Q: Which surface of the target, a DUF7718 domain-containing protein from Chloroflexota, does this nanobody cover?

Target: MTEREFLIYLDPETRLCRYRHYHVSDGKEITEFRIQLEVLVKGEWYAVVRYDTAHGTPHRDILHPNGEQTKDWFEGYSVADVLTIGQSDIMENWPSYRDRFIKEMKK

Starting nanobody: QVQLQESGGGLVQPGGSLRLSCAASGSISVFRFMGWYRQPPGKQREWVATISSNGNTYYADSVKGRFAISRDNAKNTVYLQMNDLKPEDTAVYYCNAIRGGSRSWGQGTQVTVSS

In silico complex, binder last:
Amino acid sequence: MTEREFLIYLDPETRLCRYRHYHVSDGKEITEFRIQLEVLVKGEWYAVVRYDTAHGTPHRDILHPNGEQTKDWFEGYSVADVLTIGQSDIMENWPSYRDRFIKEMKK
Amino acid sequence: QVQLQESGGGLVQPGGSLRLSCAASGSISVFRFMGWYRQPPGKQREWVATISSNGNTYYADSVKGRFAISRDNAKNTVYLQMNDLKPEDTAVYYCNAIRGGSRSWGQGTQVTVSS
């Protein structure tokens, strides 16, 4: 069992948005992961979107400032495939996720 | 749950194109993700492409730049446009849809790329 954990700033000049990564491998396959977009607002870091394997099935959580969340289960998808989808989603769409979260905070 | 029906498979020469359709028995606007998997002969099922309800698209490396996934909410249909087909694209292609733990899979459509 091998673990890997790292953090990448998505906006390196301002450092207000970051990708947090954690996964476990058994040497052949990724067996679990947790990845998320985090946004710094008024000195506090907030998770905005998360993909993880908690509860046995890979899923995405959309997180809102009011504490609500929407959970999308990837039933029938492999752990590795959902990790790939989730990484692509966060890396390509983090500005839209950030803007939505910040807009919702101002309500 | 919503039933999914794939169509558009067939025999095509290398370099050719096909468009697969996945028709749903109900509204597809309720699904956060819809996508395609394929099962090549004698191999495990592998992911091909996924489209989100926002219209964002995601592709396996092996098909990126050649395949395009799209959706038409008015027709309750998801499409997979397959261009520059190769023999290794030969597989049964399955559509799937995801809504809050709901699991819907189609029965598959055969794509054969052969000279």

A: It covers a strand carrying the target's Asp72 and Trp73, nearby Arg60, the loop from Phe74 to Ser78, and a helical face from Asp81 to Asn93. Numbering is sequential along each chain, not by an antibody scheme. All structures and binding outcomes here are computed predictions, not measurements.

Q: Is the binder with p.Gly101Arg, in CDR3, predicted to bind less or more avidly than the starting design?

A: Far more avidly. Gly101 only grazes the target's Trp73 and Glu75, whereas arginine lies against Trp73, whose broad ring suits a long, cationic side chain. The binder's Gly100 gains backbone hydrogen bonds to the target's Asp72 and Trp73, and its Tyr37 gains one to the Ser78 backbone. This variant becomes the working design.

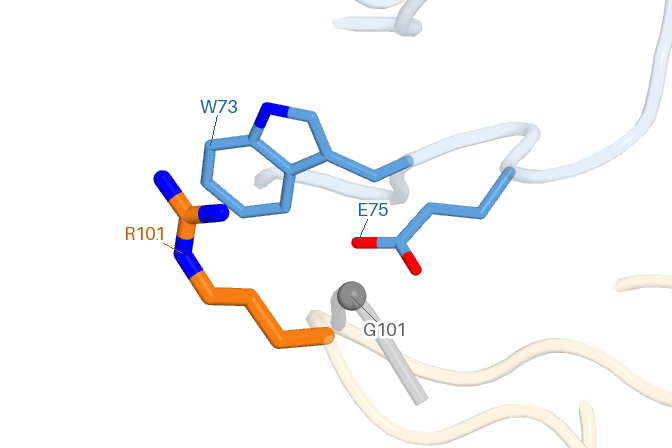
The p.Gly101Arg replacement beside target Trp73 and Glu75, with the old residue gray, the new one orange and the target's residues blue. In every panel, a dashed line is a polar contact in that particular model; the text goes by what most predictions agree on, which may be fewer bonds.

Q: Does p.Gly100Glu, next door, improve complementarity at the interface?

A: No, predicted binding worsens greatly. Glycine's backbone bonds to the target's Asp72 and Trp73 disappear, and glutamate only brushes Trp73 and Glu75. Contacts elsewhere are both gained and lost. A side chain may disturb this close approach, and a negative one is an unlikely partner for two acids.

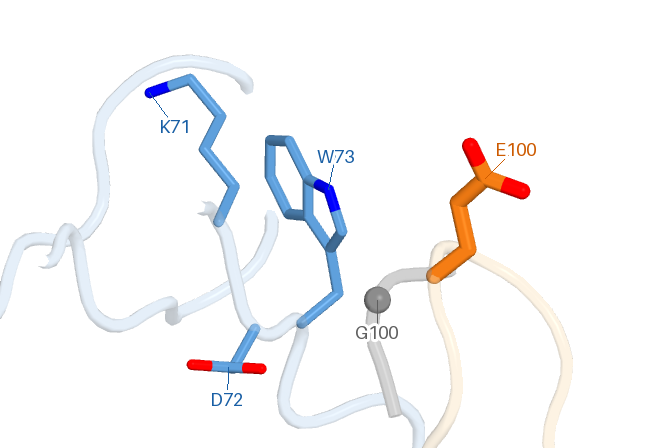
The p.Gly100Glu replacement with target Lys71, Asp72 and Trp73.

Q: Weaker or stronger: the binder with p.Ile98Thr, also in CDR3?

A: Much weaker, by prediction. Ile98 nestles against the target's Phe74 and Tyr77, while the threonine variant has no reliable placement on the target. Its contacts are unknown, but a smaller, more polar side chain would presumably cover those rings poorly.

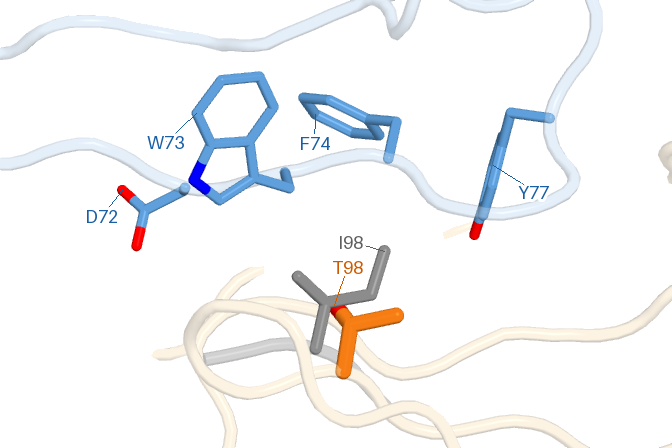
The p.Ile98Thr replacement with target Asp72, Trp73, Phe74 and Tyr77.

Q: Does p.Arg32Leu, in CDR1, strengthen the binder's hold?

A: No, modelled binding gets much weaker. Arg32 rests on the target's Asp72 and forms a salt bridge with it, despite the like charge of the target's Arg60 nearby. With leucine, no trustworthy arrangement of the complex emerges. The salt bridge probably outweighs any repulsion.

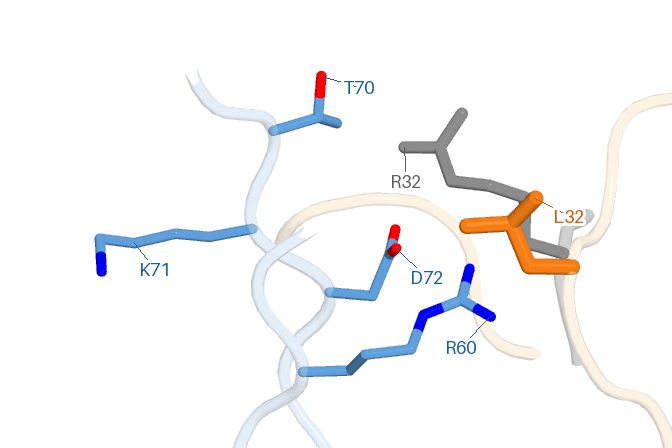
The p.Arg32Leu replacement with target Arg60, Thr70, Lys71 and Asp72.

Q: Does the p.Gly100His variant bind less or more avidly than the working design?

A: Less avidly, in the prediction. Histidine keeps both of glycine's backbone bonds to the target's Asp72 and Trp73 and adds a hydrogen bond to the Lys71 backbone. These contacts do not explain the decline, though the loop may need glycine's flexibility.

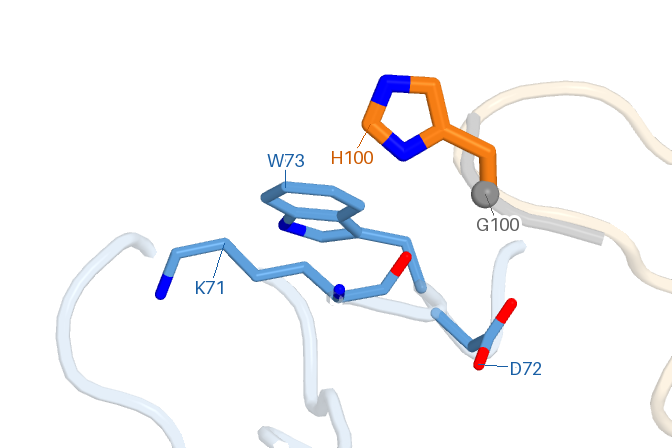
The p.Gly100His replacement with target Lys71, Asp72 and Trp73.

Q: Is the fit improved by p.Arg99Tyr, in CDR3?

A: No, computed binding worsens. Both residues merely skim the target's Asp72. Farther off, the binder's Trp47 leaves the target's Thr84, and its Tyr58 loses a hydrogen bond to Asn93. The cause is unclear, although positive charge may help near this acidic stretch without close contact.

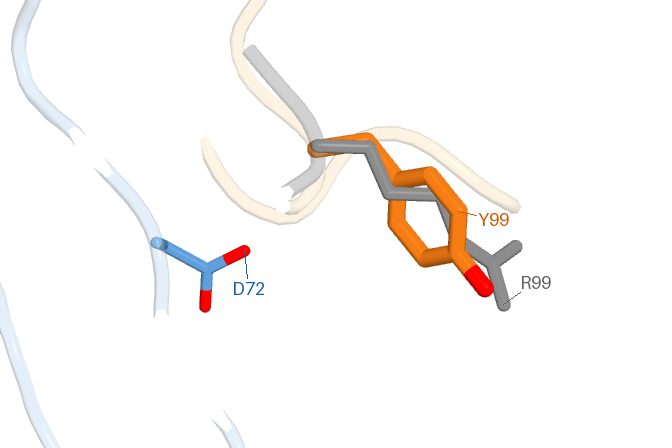
The p.Arg99Tyr replacement with target Asp72.

Q: Weaker or stronger with p.Phe33Ile, in CDR1?

A: Much weaker, as modelled. Phe33 lies against the target's Arg60 and Phe74. With isoleucine the binder docks differently, and this position meets Asp81, Thr84 and Ile85 on the helix. A flat ring can pair with both arginine and another ring, which a branched chain probably cannot imitate.

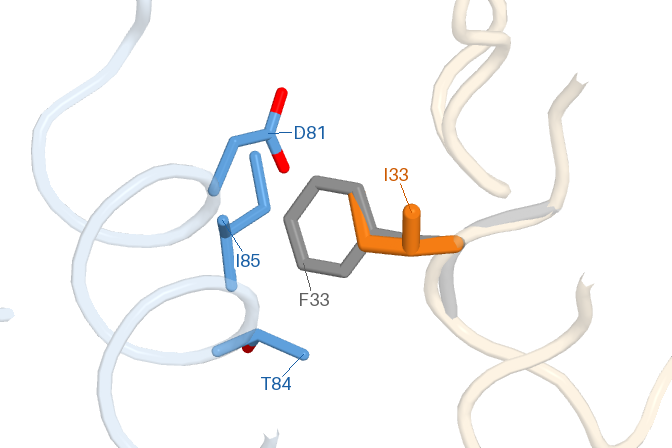
The p.Phe33Ile replacement with target Asp81, Thr84 and Ile85, the earlier binder superimposed on the variant's pose.

Q: Does p.Asn96Gln, at the base of CDR3, tighten the hold?

A: No, predicted binding gets far weaker. Like asparagine, glutamine packs against and hydrogen-bonds to the target's Tyr77, and it also reaches the Glu75 backbone. The binder's Trp47 and Thr50 gain contacts with Tyr77, but its Tyr37 loses hydrogen bonds to Ser78 and Asp81. The extra length may unsettle the surrounding fit.

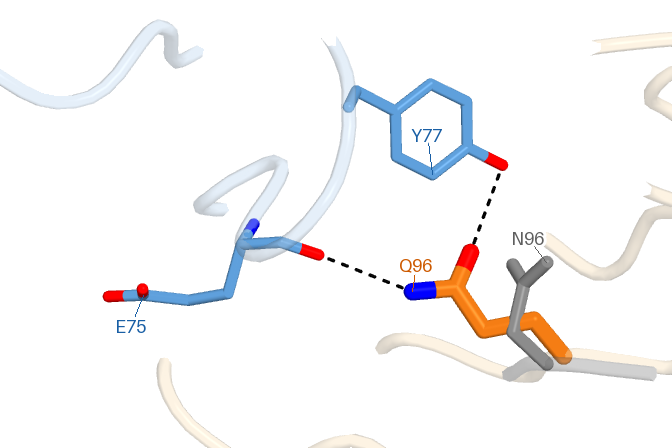
The p.Asn96Gln replacement with target Glu75 and Tyr77.

Q: Does the p.Phe33Leu variant bind less or more avidly?

A: Far less avidly, by prediction. The binder again shifts, exchanging phenylalanine's contacts with the target's Arg60 and Phe74 for leucine's with Asp81, Thr84 and Ile85. Two aliphatic shapes behaving alike suggest that hydrophobicity alone is insufficient and the ring matters.

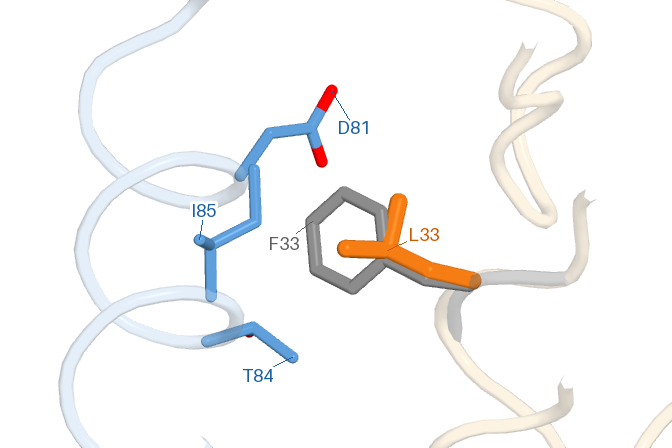
The p.Phe33Leu replacement with target Asp81, Thr84 and Ile85, the earlier binder superimposed on the variant's pose.

Q: Does p.Arg32Tyr improve complementarity?

A: No, modelled binding worsens sharply. Tyrosine still touches the target's Asp72 but cannot form arginine's salt bridge. Since leucine also lacks the charge and also fares badly, charge looks more important here than bulk.

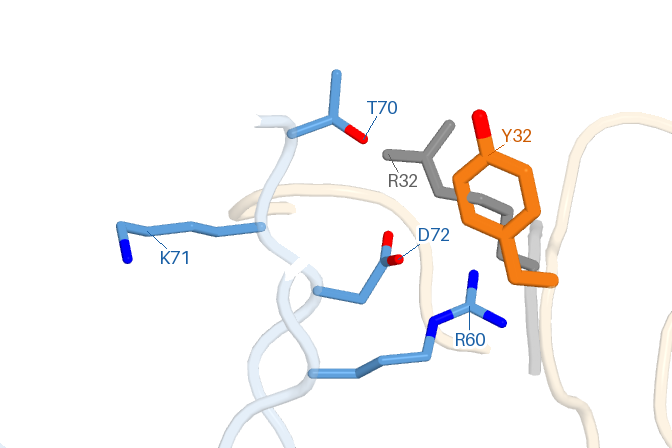
The p.Arg32Tyr replacement with target Arg60, Thr70, Lys71 and Asp72.

Q: Weaker or stronger: the binder with p.Arg101Leu?

A: Much weaker, as computed. Arginine's contact with the target's Trp73 goes, and leucine turns up against Asp89 on the helix, implying a rearranged complex. The binder's Trp47 loses contact with the target's Thr84, and its Asn56 loses a hydrogen bond to Asn93. Arginine's reach or charge, which glycine and leucine both lack, probably matters.

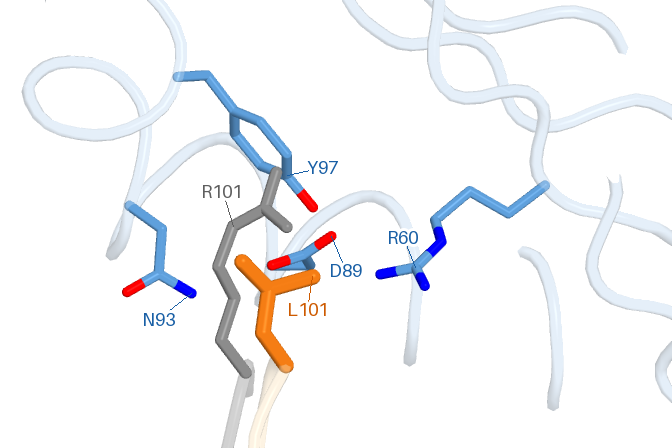
The p.Arg101Leu replacement with target Arg60, Asp89, Asn93 and Tyr97, the earlier binder superimposed on the variant's pose.

Q: Does p.Gly100Met strengthen the binder's grip?

A: No, binding is predicted to be far weaker. Glycine bonds through its backbone to the target's Asp72 and Trp73, whereas the methionine variant cannot be placed with confidence. Acidic, aromatic and hydrophobic replacements all fall short, suggesting that having a side chain is itself the difficulty.

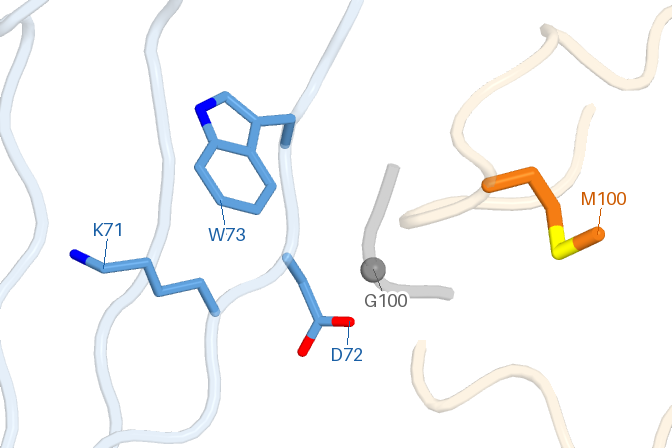
The p.Gly100Met replacement with target Lys71, Asp72 and Trp73, the variant superimposed on the earlier design's pose.

Q: Is binding less or more avid with p.Tyr58Phe, in CDR2?

A: More avid, in the prediction. The ring still lies on the target's Ile85, Ser88 and Asp89, although removing the hydroxyl ends hydrogen bonds to Asp89 and Asn93. Those bonds may not repay the cost of stripping water from the polar groups. The working design now carries Phe58 alongside Arg101.

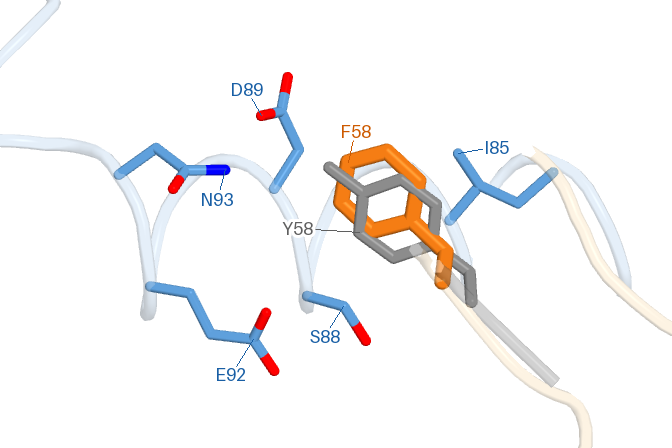
The p.Tyr58Phe replacement with target Ile85, Ser88, Asp89, Glu92 and Asn93.

Q: With Phe58 present, does p.Gly100His improve the fit?

A: No, computed binding worsens greatly. Histidine keeps the backbone bond to the target's Trp73 but loses the one to Asp72. The binder's Arg101 gains a salt bridge to the target's Glu75, while its Tyr37, Ile98 and Trp105 lose contacts with Ser78, Asp72 and Gly76, respectively. Glycine is favored in both backgrounds.

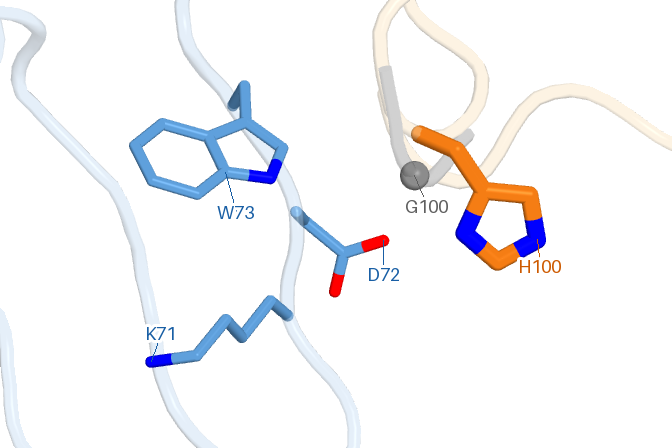
The p.Gly100His replacement in the Phe58 background, with target Lys71, Asp72 and Trp73.

Q: Weaker or stronger with p.Asn96Leu?

A: Weaker, as modelled. Leucine, similar in shape to asparagine, still packs against the target's Tyr77 but cannot hydrogen-bond to it. The binder's Tyr37, Trp47 and Thr50 gain contacts, while its Ile98 leaves the target's Asp72 and its Trp105 leaves Gly76 and Tyr77. Taken with glutamine, this suggests that both polarity and length matter.

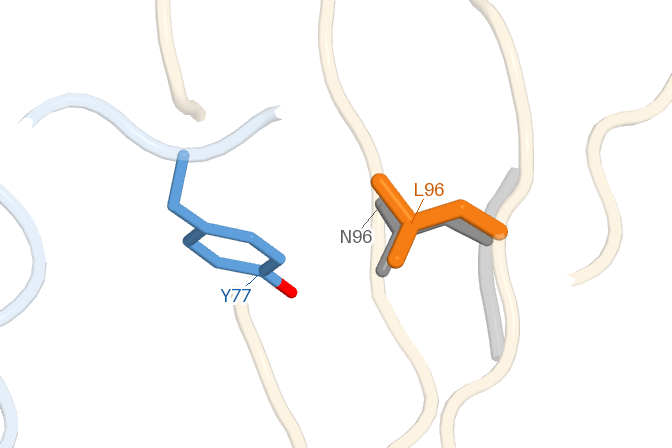
The p.Asn96Leu replacement with target Tyr77.

Q: Does p.Ser52Asn, in CDR2, strengthen the hold?

A: No, predicted binding stays roughly where it is. Serine has no consistent contact with the target, and asparagine only grazes Asp89, so the position seems peripheral. The working design keeps serine.

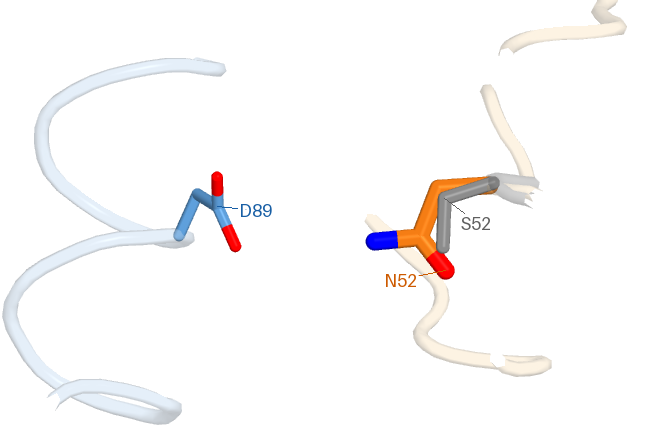
The p.Ser52Asn replacement with target Asp89.

Q: Does the p.Arg103Thr variant, in CDR3, bind less or more avidly?

A: More avidly, by prediction. Arginine rests against the target's Glu75 without forming a salt bridge. Threonine keeps that contact and adds a hydrogen bond to the Trp73 backbone, while the binder's Trp105 gains one to the Glu75 backbone. A short polar side chain may let this segment settle closer. Thr103 joins the working design.

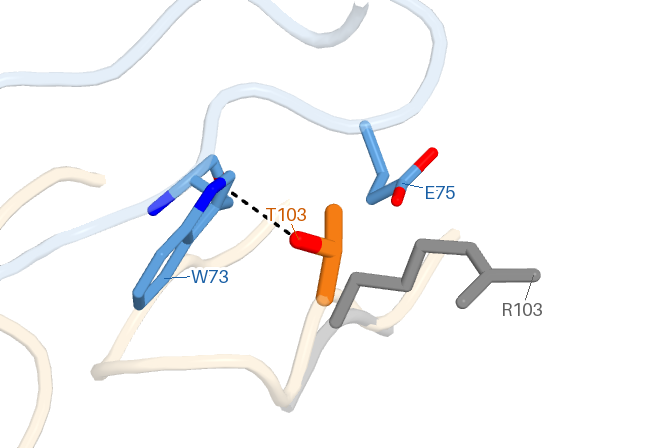
The p.Arg103Thr replacement with target Trp73 and Glu75.

Q: Does p.Asn96Gly improve complementarity?

A: No, modelled binding worsens. Glycine gives up asparagine's packing and hydrogen bond with the target's Tyr77 and makes no lasting contact of its own. The binder's Trp105 also loses its bond to the Glu75 backbone. This again points to a need for a compact polar side chain.

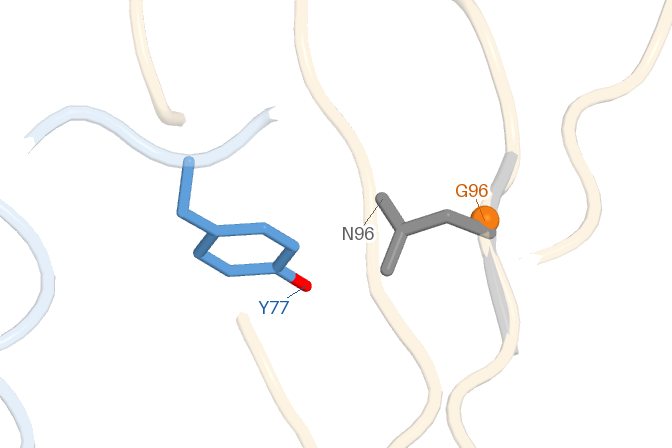
The p.Asn96Gly replacement with target Tyr77.

Q: Which design comes out best overall?

A: The one carrying p.Gly101Arg, p.Tyr58Phe and p.Arg103Thr. It is predicted to bind far better than the starting nanobody, with a confidently modelled interface.

Its sequence is: QVQLQESGGGLVQPGGSLRLSCAASGSISVFRFMGWYRQPPGKQREWVATISSNGNTFYADSVKGRFAISRDNAKNTVYLQMNDLKPEDTAVYYCNAIRGRSTSWGQGTQVTVSS

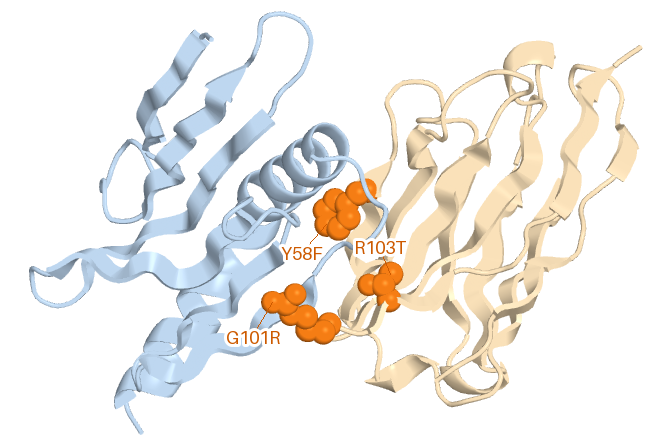
The whole final complex, with the target pale blue, the binder pale orange and the side chains that differ from the start as orange spheres.

Q: What does this target want from a binder?

A: Along the target's strand, the predictions favor the binder's Arg32 pairing with Asp72, Gly100 bonding through its backbone to Asp72 and Trp73, Arg101 lying on Trp73, and a short, polar Thr103 reaching the Trp73 backbone. Around the target's Phe74 and Tyr77, they favor an aromatic ring at binder position 33, hydrophobic isoleucine at 98 and asparagine's short amide at 96. On the helix, they favor phenylalanine over tyrosine at binder position 58. The framework residues Tyr37, Trp47 and Trp105 complete the interface, though no variant tests them.

The predictions argue against adding a side chain at binder position 100, removing the positive charge at 32, 99 or 101, trading the ring at 33 for a branched chain, making 98 smaller and polar, or making 96 longer, nonpolar or empty. An extra hydrogen bond is no guarantee of better predicted binding, so each is best judged alongside the fit of its neighbors.